Researcher: A proline in one of the target's loops, with binder side chains gathered around it, marks this site. The target is a DUF3445 domain-containing protein from Alphaproteobacteria: MNDSRTPILQDKLPRGQADVAAARLPSMRPVVGQWLTFDGAYGAQMGERRRLLQSCEADVYAQTPDGLAAACGFVVAALDALPDGFVRTGDHVRCQDGHEVTIDWRAPLRSIGAVLQQDVCILERRGDEHVLSGAVLCFPASWTLAQKIGKPLIAIHDPVVDYDSAIATRVQRLFDGVQEGRPMWRANLLRYNEADLHQPRLENDPRPVGQPDAPYLRSERQTILRLPQPDAVAFVIHTTMVAADVP

The starting design is a 73-residue minibinder: DDDDDAFFFLDYDEDDGKFYLKFYDDDEPEEITFDDLKAYVLVQRFLFGDDDYEVYEDDDGNYLYKNDDYYFR

Modeller: That proline is the target's Pro26. All structures and binding outcomes here come from computation, not measurement. Each trial substitutes binder residues and is compared with the baseline, the best design so far.

Researcher: What does aspartate 36 to glutamate do, in the binder's helix?

Modeller: It ranks about the same. Either acid packs against the target's Arg170 and forms a salt bridge with it, so the extra length seems to add little. Asp36 stays.

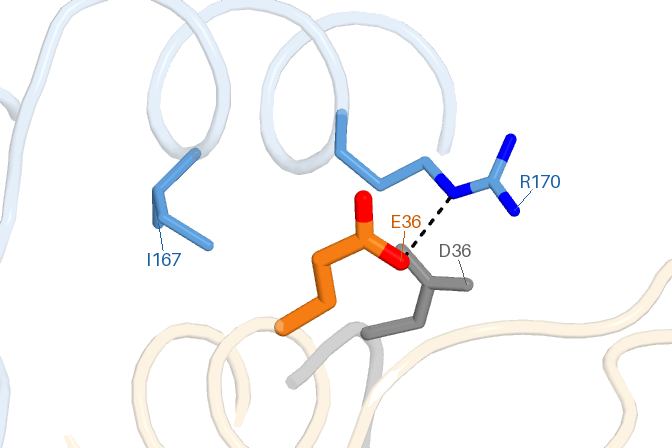
Aspartate 36 to glutamate near Ile167 and Arg170, with the old side chain gray, the new one orange and target residues blue. Dashes in these pictures mark polar contacts in a single prediction; the text goes by what most predictions agree on, which may be fewer bonds.

Researcher: And leucine 42 to methionine, further along that helix?

Modeller: The predicted effect is neutral. Leucine rests on the target's Asp158 and Tyr163, while methionine only grazes Tyr163 and Ile167. Other helix contacts rearrange, perhaps compensating. The baseline is unchanged.

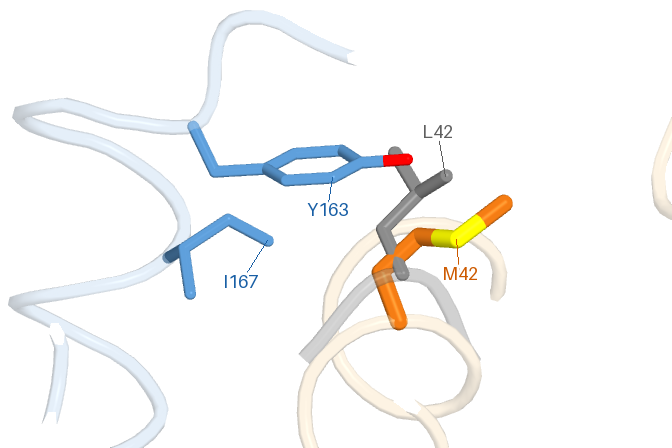
Leucine 42 to methionine near the target's Tyr163 and Ile167, with the old binder laid onto the new pose.

Researcher: What about phenylalanine 7 to glutamate, tyrosine 24 to proline, leucine 37 to phenylalanine and phenylalanine 46 to tyrosine together?

Modeller: They are expected to enhance affinity, and become the baseline. The pose shifts. In the binder's first strand, Glu7 keeps the contact with the target's Pro30, and adds packing on Met184, a salt bridge to Arg182 and a backbone pairing with Met28. The binder's Leu10 now pairs with the backbone of the target's Pro26.

In a binder loop, Pro24 trades packing on the target's Gln179 and Arg182 for Gly177 and Met184, with a backbone hydrogen bond to Arg182. In the helix, Phe37 moves from the target's Pro26 to Leu25, while Tyr46 loses phenylalanine's packing around the target's Leu153 and has no steady partner here. Better strand pairing may explain the gain, but no single substitution can take the credit.

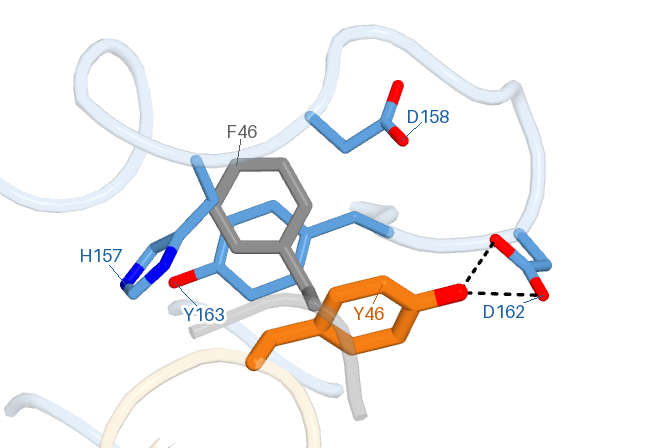
Phenylalanine 46 to tyrosine near the target's His157, Asp158 and Tyr163, with the old binder laid onto the new pose.

Researcher: How does aspartate 52 to serine fare, in the loop after the helix?

Modeller: It ranks better, and is carried forward. Aspartate only brushes the target's Leu189, and serine makes no lasting contact, but the binder's Asp50 gains packing on the target's Asn188. Removing an unpaired charge from this acidic loop may help it settle.

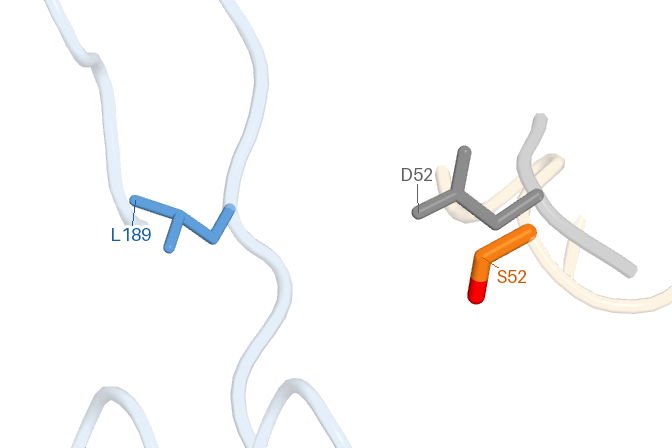
Aspartate 52 to serine beside the target's Leu189.

Researcher: Leucine 10 to aspartate, in the first strand?

Modeller: The predicted effect is strongly negative, and no reliable pose emerges. Leucine both packs on the target's Pro26 and pairs with its backbone. Aspartate is charged and a poor strand former, so it plausibly undermines both roles.

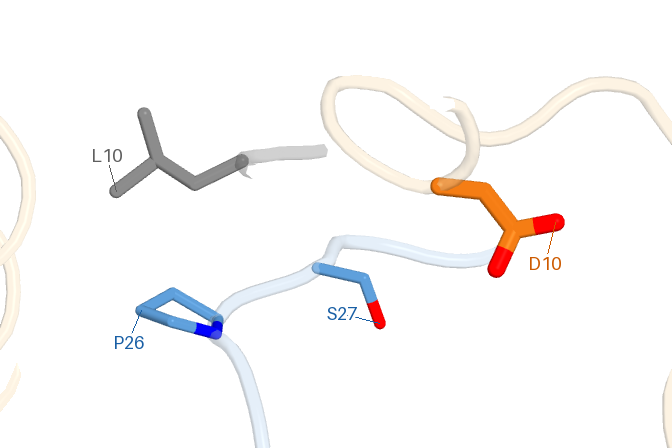
Leucine 10 to aspartate near the target's Pro26 and Ser27, with the variant laid onto the earlier pose.

Researcher: Aspartate 3 to phenylalanine, near the binder's amino terminus?

Modeller: Expected affinity is essentially unchanged. A salt bridge to the target's Arg29 gives way to a glancing contact with Ser27 and Arg29, suggesting that this bridge matters little. The baseline keeps Asp3.

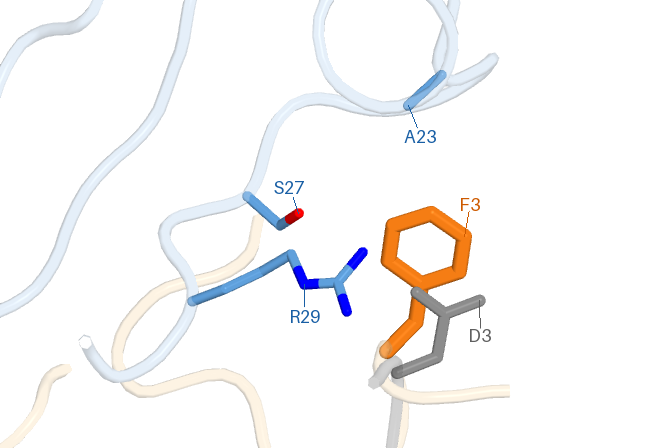
Aspartate 3 to phenylalanine near the target's Ser27 and Arg29.

Researcher: Suppose we combine aspartate 1 to asparagine, glutamate 7 to aspartate, proline 24 to valine and phenylalanine 48 to leucine.

Modeller: That ranks far worse, with no dependable placement of the binder. In the baseline, Asp1 hardly reaches the target, but Glu7 and Pro24 both hold the target's Arg182. Phe48, at the helix end, sits among the target's Met28, Leu174, Arg186, Gln222, Ile224 and Phe235. Leucine might underfill that pocket, and a shorter acid might miss the arginine, but these effects cannot be separated.

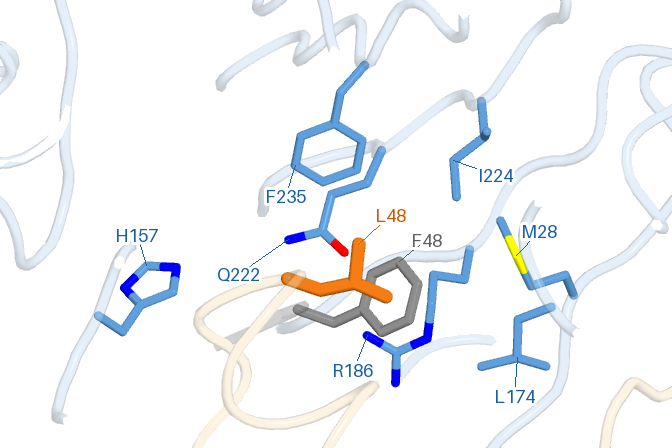
Phenylalanine 48 to leucine among the target's Met28, Leu174, Ile224 and Phe235.

Researcher: What happens with aspartate 51 to asparagine?

Modeller: It is expected to reduce affinity. This loop residue goes from skimming the target's Leu190 to packing against it, so the contacts do not explain the loss.

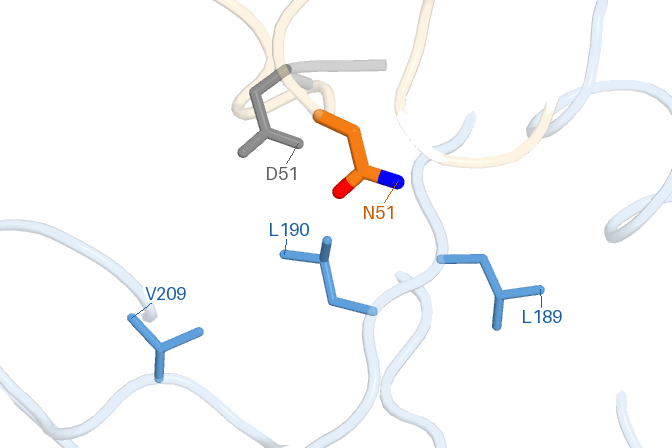
Aspartate 51 to asparagine near the target's Leu189, Leu190 and Val209.

Researcher: Take leucine 10 to tyrosine, aspartate 36 to glutamate, tyrosine 46 to valine and tyrosine 65 to tryptophan.

Modeller: The predicted effect is heavily negative. Tyr10 packs on the target's Leu25 and Pro26 and bonds to Ser27, but loses the backbone pairing with Pro26. In the current baseline, Tyr46 pairs with the backbone of the target's Ile156 and His157; valine merely packs there. Trp65, in the binder's fourth strand, still touches the target's Leu25 but loses tyrosine's hydrogen bond to the Arg24 backbone. Glu36 keeps its salt bridge and was neutral alone, so the lost hydrogen bonds are likelier causes.

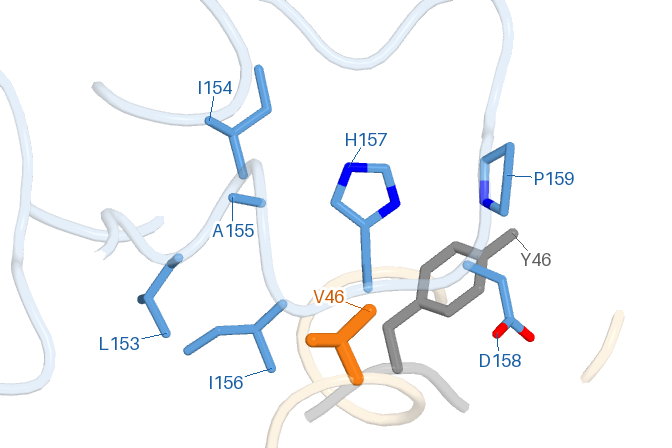
Tyrosine 46 to valine beside the target's Ile156, His157 and Asp158.

Researcher: And aspartate 3 to isoleucine, phenylalanine 8 to isoleucine, aspartate 50 to isoleucine and tyrosine 65 to histidine?

Modeller: This variant ranks much worse, and its pose moves. Ile3 and His65 lose steady contact with the target, and Ile50 gives up a salt bridge to the target's Arg186. In the first strand, Ile8 retains phenylalanine's contacts with the target's Met28 and Leu174, but the binder's Leu10 loses its backbone pairing. The damage may be shared.

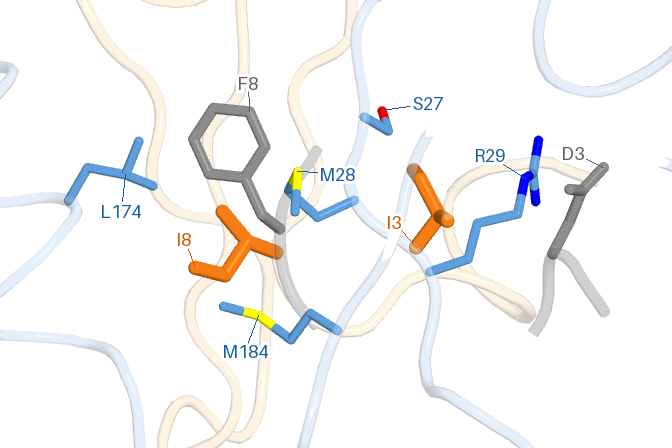
Phenylalanine 8 to isoleucine and aspartate 3 to isoleucine near the target's Met28, Arg29 and Leu174.

Researcher: How about aspartate 3 to glutamate, tyrosine 40 to leucine, arginine 45 to valine and tyrosine 53 to glutamate?

Modeller: A large drop in affinity is expected, and the binder finds no convincing pose. In the baseline helix, Tyr40 packs on the target's Arg170 and Arg45 forms a salt bridge with its Asp158. The loop residue Tyr53 covers the target's Leu25 and Pro26. Losing those rings and that positive charge probably matters more than lengthening the acid at position 3.

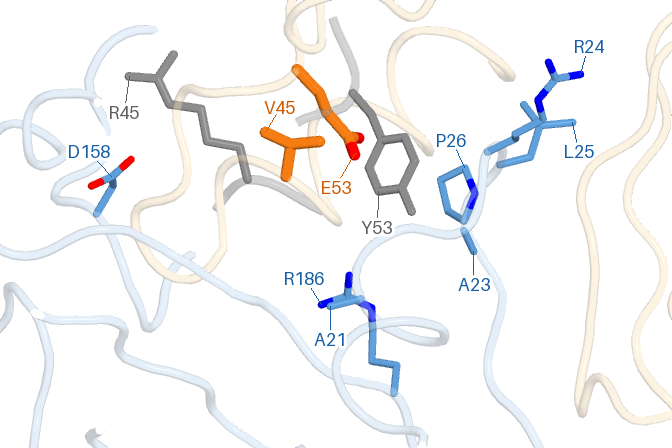
Tyrosine 53 to glutamate and arginine 45 to valine near the target's Leu25, Pro26 and Asp158, with the variant laid onto the earlier pose.

Researcher: What of leucine 10 to phenylalanine, tyrosine 46 to phenylalanine, tyrosine 65 to phenylalanine and tyrosine 70 to alanine?

Modeller: Together they rank far worse, in a shifted pose. Phe10 and Phe46 still touch the target's Pro26 and Ile156, respectively, but lose their backbone pairings. Phe65 and the loop residue Ala70 both let go of the target's Arg24. Phenylalanine lacks the hydroxyl for Tyr65's hydrogen bond, though that loss is not isolated here.

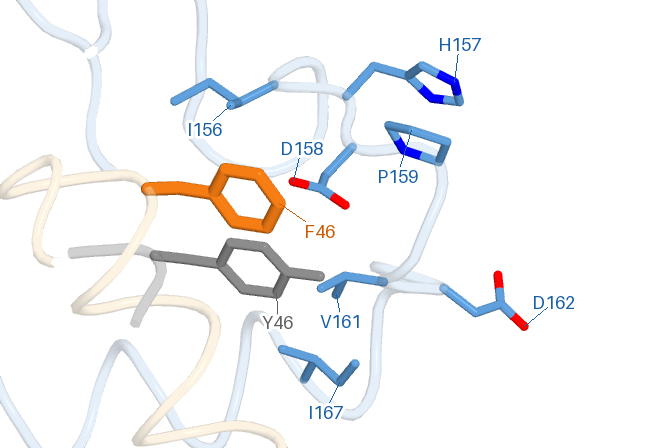
Tyrosine 46 to phenylalanine near the target's Ile156, His157 and Asp158, among others.

Researcher: Leucine 47 to tryptophan, in the helix?

Modeller: The ranking hardly moves, so Leu47 stays. Leucine packs on the target's Ile156, Phe175 and Phe235. Tryptophan also reaches Leu123, Trp143, Leu153 and Val171, but loses a backbone hydrogen bond to His157. The pocket apparently accepts more bulk without rewarding it.

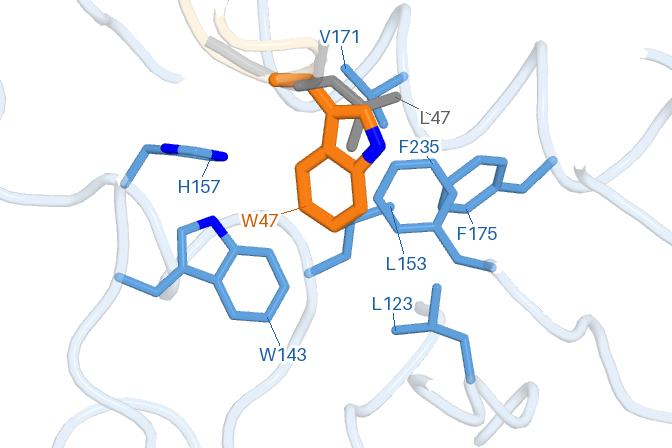
Leucine 47 to tryptophan among the target's Trp143, Leu153, Phe175 and Phe235.

Researcher: And leucine 10 to valine?

Modeller: It is expected to reduce affinity sharply. Valine keeps both the packing and the backbone pairing with the target's Pro26, yet the binder's Glu7 and Pro24 lose contacts with the target's Arg182. Leucine's particular shape may position the whole strand, which would also fit the aspartate, tyrosine and phenylalanine variants.

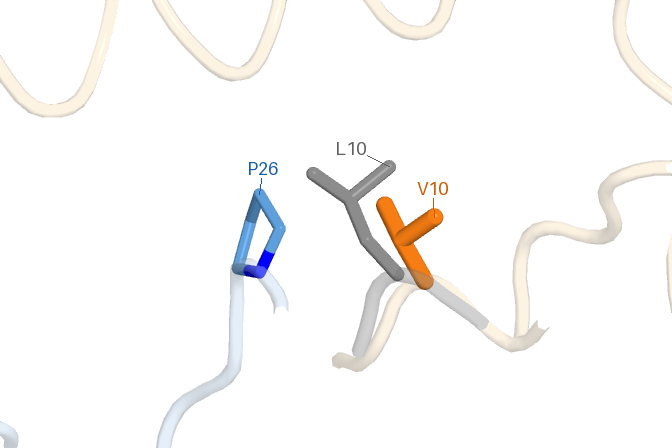
Leucine 10 to valine against the target's Pro26.

Researcher: What comes of glutamate 7 to arginine, phenylalanine 9 to tyrosine, aspartate 25 to asparagine and leucine 47 to methionine?

Modeller: The predicted effect is very negative. Arg7 loses the salt bridge to the target's Arg182 and the pairing with Met28, and lies near the like-charged Arg29. Tyr9 still rests on the target's Ser27. In a binder loop, Asn25 swaps a salt bridge with the target's Arg173 for a hydrogen bond to Gln179. Met47 keeps the target's Phe175 but loses Ile156, His157 and Phe235. Poorer charge matching is a plausible contributor.

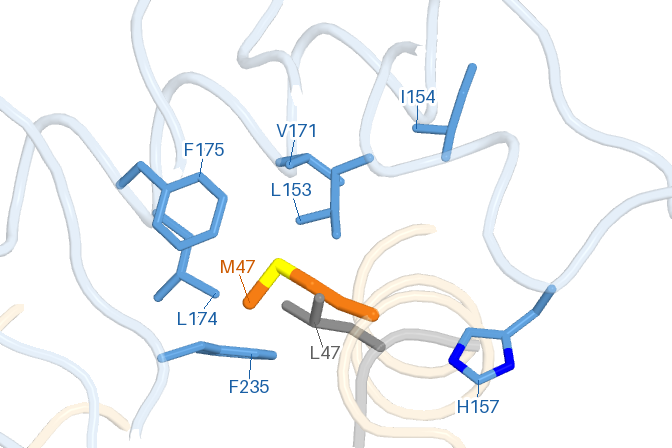
Leucine 47 to methionine near the target's Leu153, Leu174, Phe175 and Phe235.

Researcher: Tyrosine 53 to asparagine?

Modeller: It ranks worse. Asparagine still touches the target's Pro26, but loses the packing on Leu25 and the hydrogen bond to the Ala23 backbone. It seems too short to do both of tyrosine's jobs.

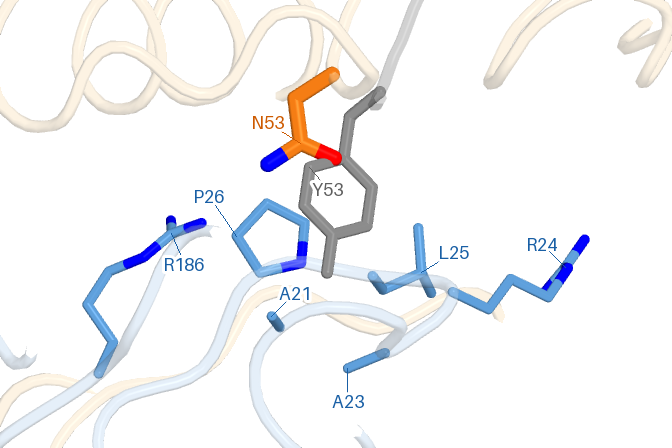
Tyrosine 53 to asparagine near the target's Ala23, Leu25 and Pro26.

Researcher: Which design comes out best overall?

Modeller: The one carrying Glu7, Pro24, Phe37, Tyr46 and Ser52. It ranks far better than the start, with a confidently predicted interface: DDDDDAEFFLDYDEDDGKFYLKFPDDDEPEEITFDDFKAYVLVQRYLFGDDSYEVYEDDDGNYLYKNDDYYFR

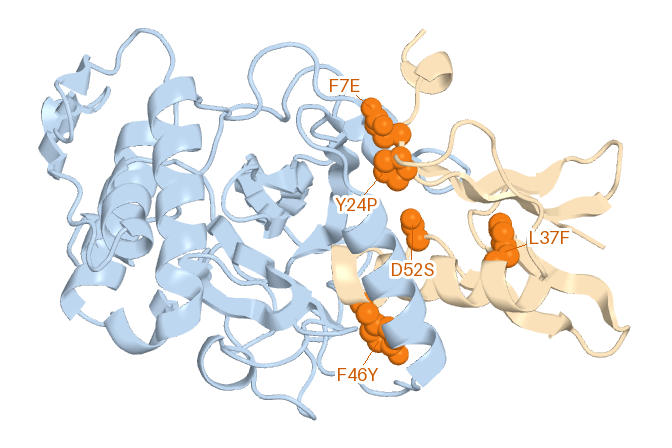
The whole final complex, with the target pale blue, the binder pale orange and side chains that differ from the start as orange spheres.

Researcher: So what does this target want from a binder?

Modeller: The predictions favor a strand paired with the target's backbone at Pro26 and Met28, with leucine at binder position 10. They favor Tyr53 on the target's Leu25 and Pro26, Asp51 retained, and serine over aspartate at binder position 52.

Less certainly, because the evidence comes from combined trials, they favor binder Phe48 in the hydrophobic pocket, Tyr46 along the target's Ile156 and His157, and Tyr65 at its Arg24. The same goes for acids at binder positions 7, 25 and 50, facing the target's Arg182, Arg173 and Arg186, and for binder Arg45 opposite the target's Asp158.

They argue against replacing Leu10, shrinking Tyr53, or giving up those charge pairs and backbone hydrogen bonds. The larger side chains tried alone at binder positions 3, 36 and 47 bring no predicted benefit.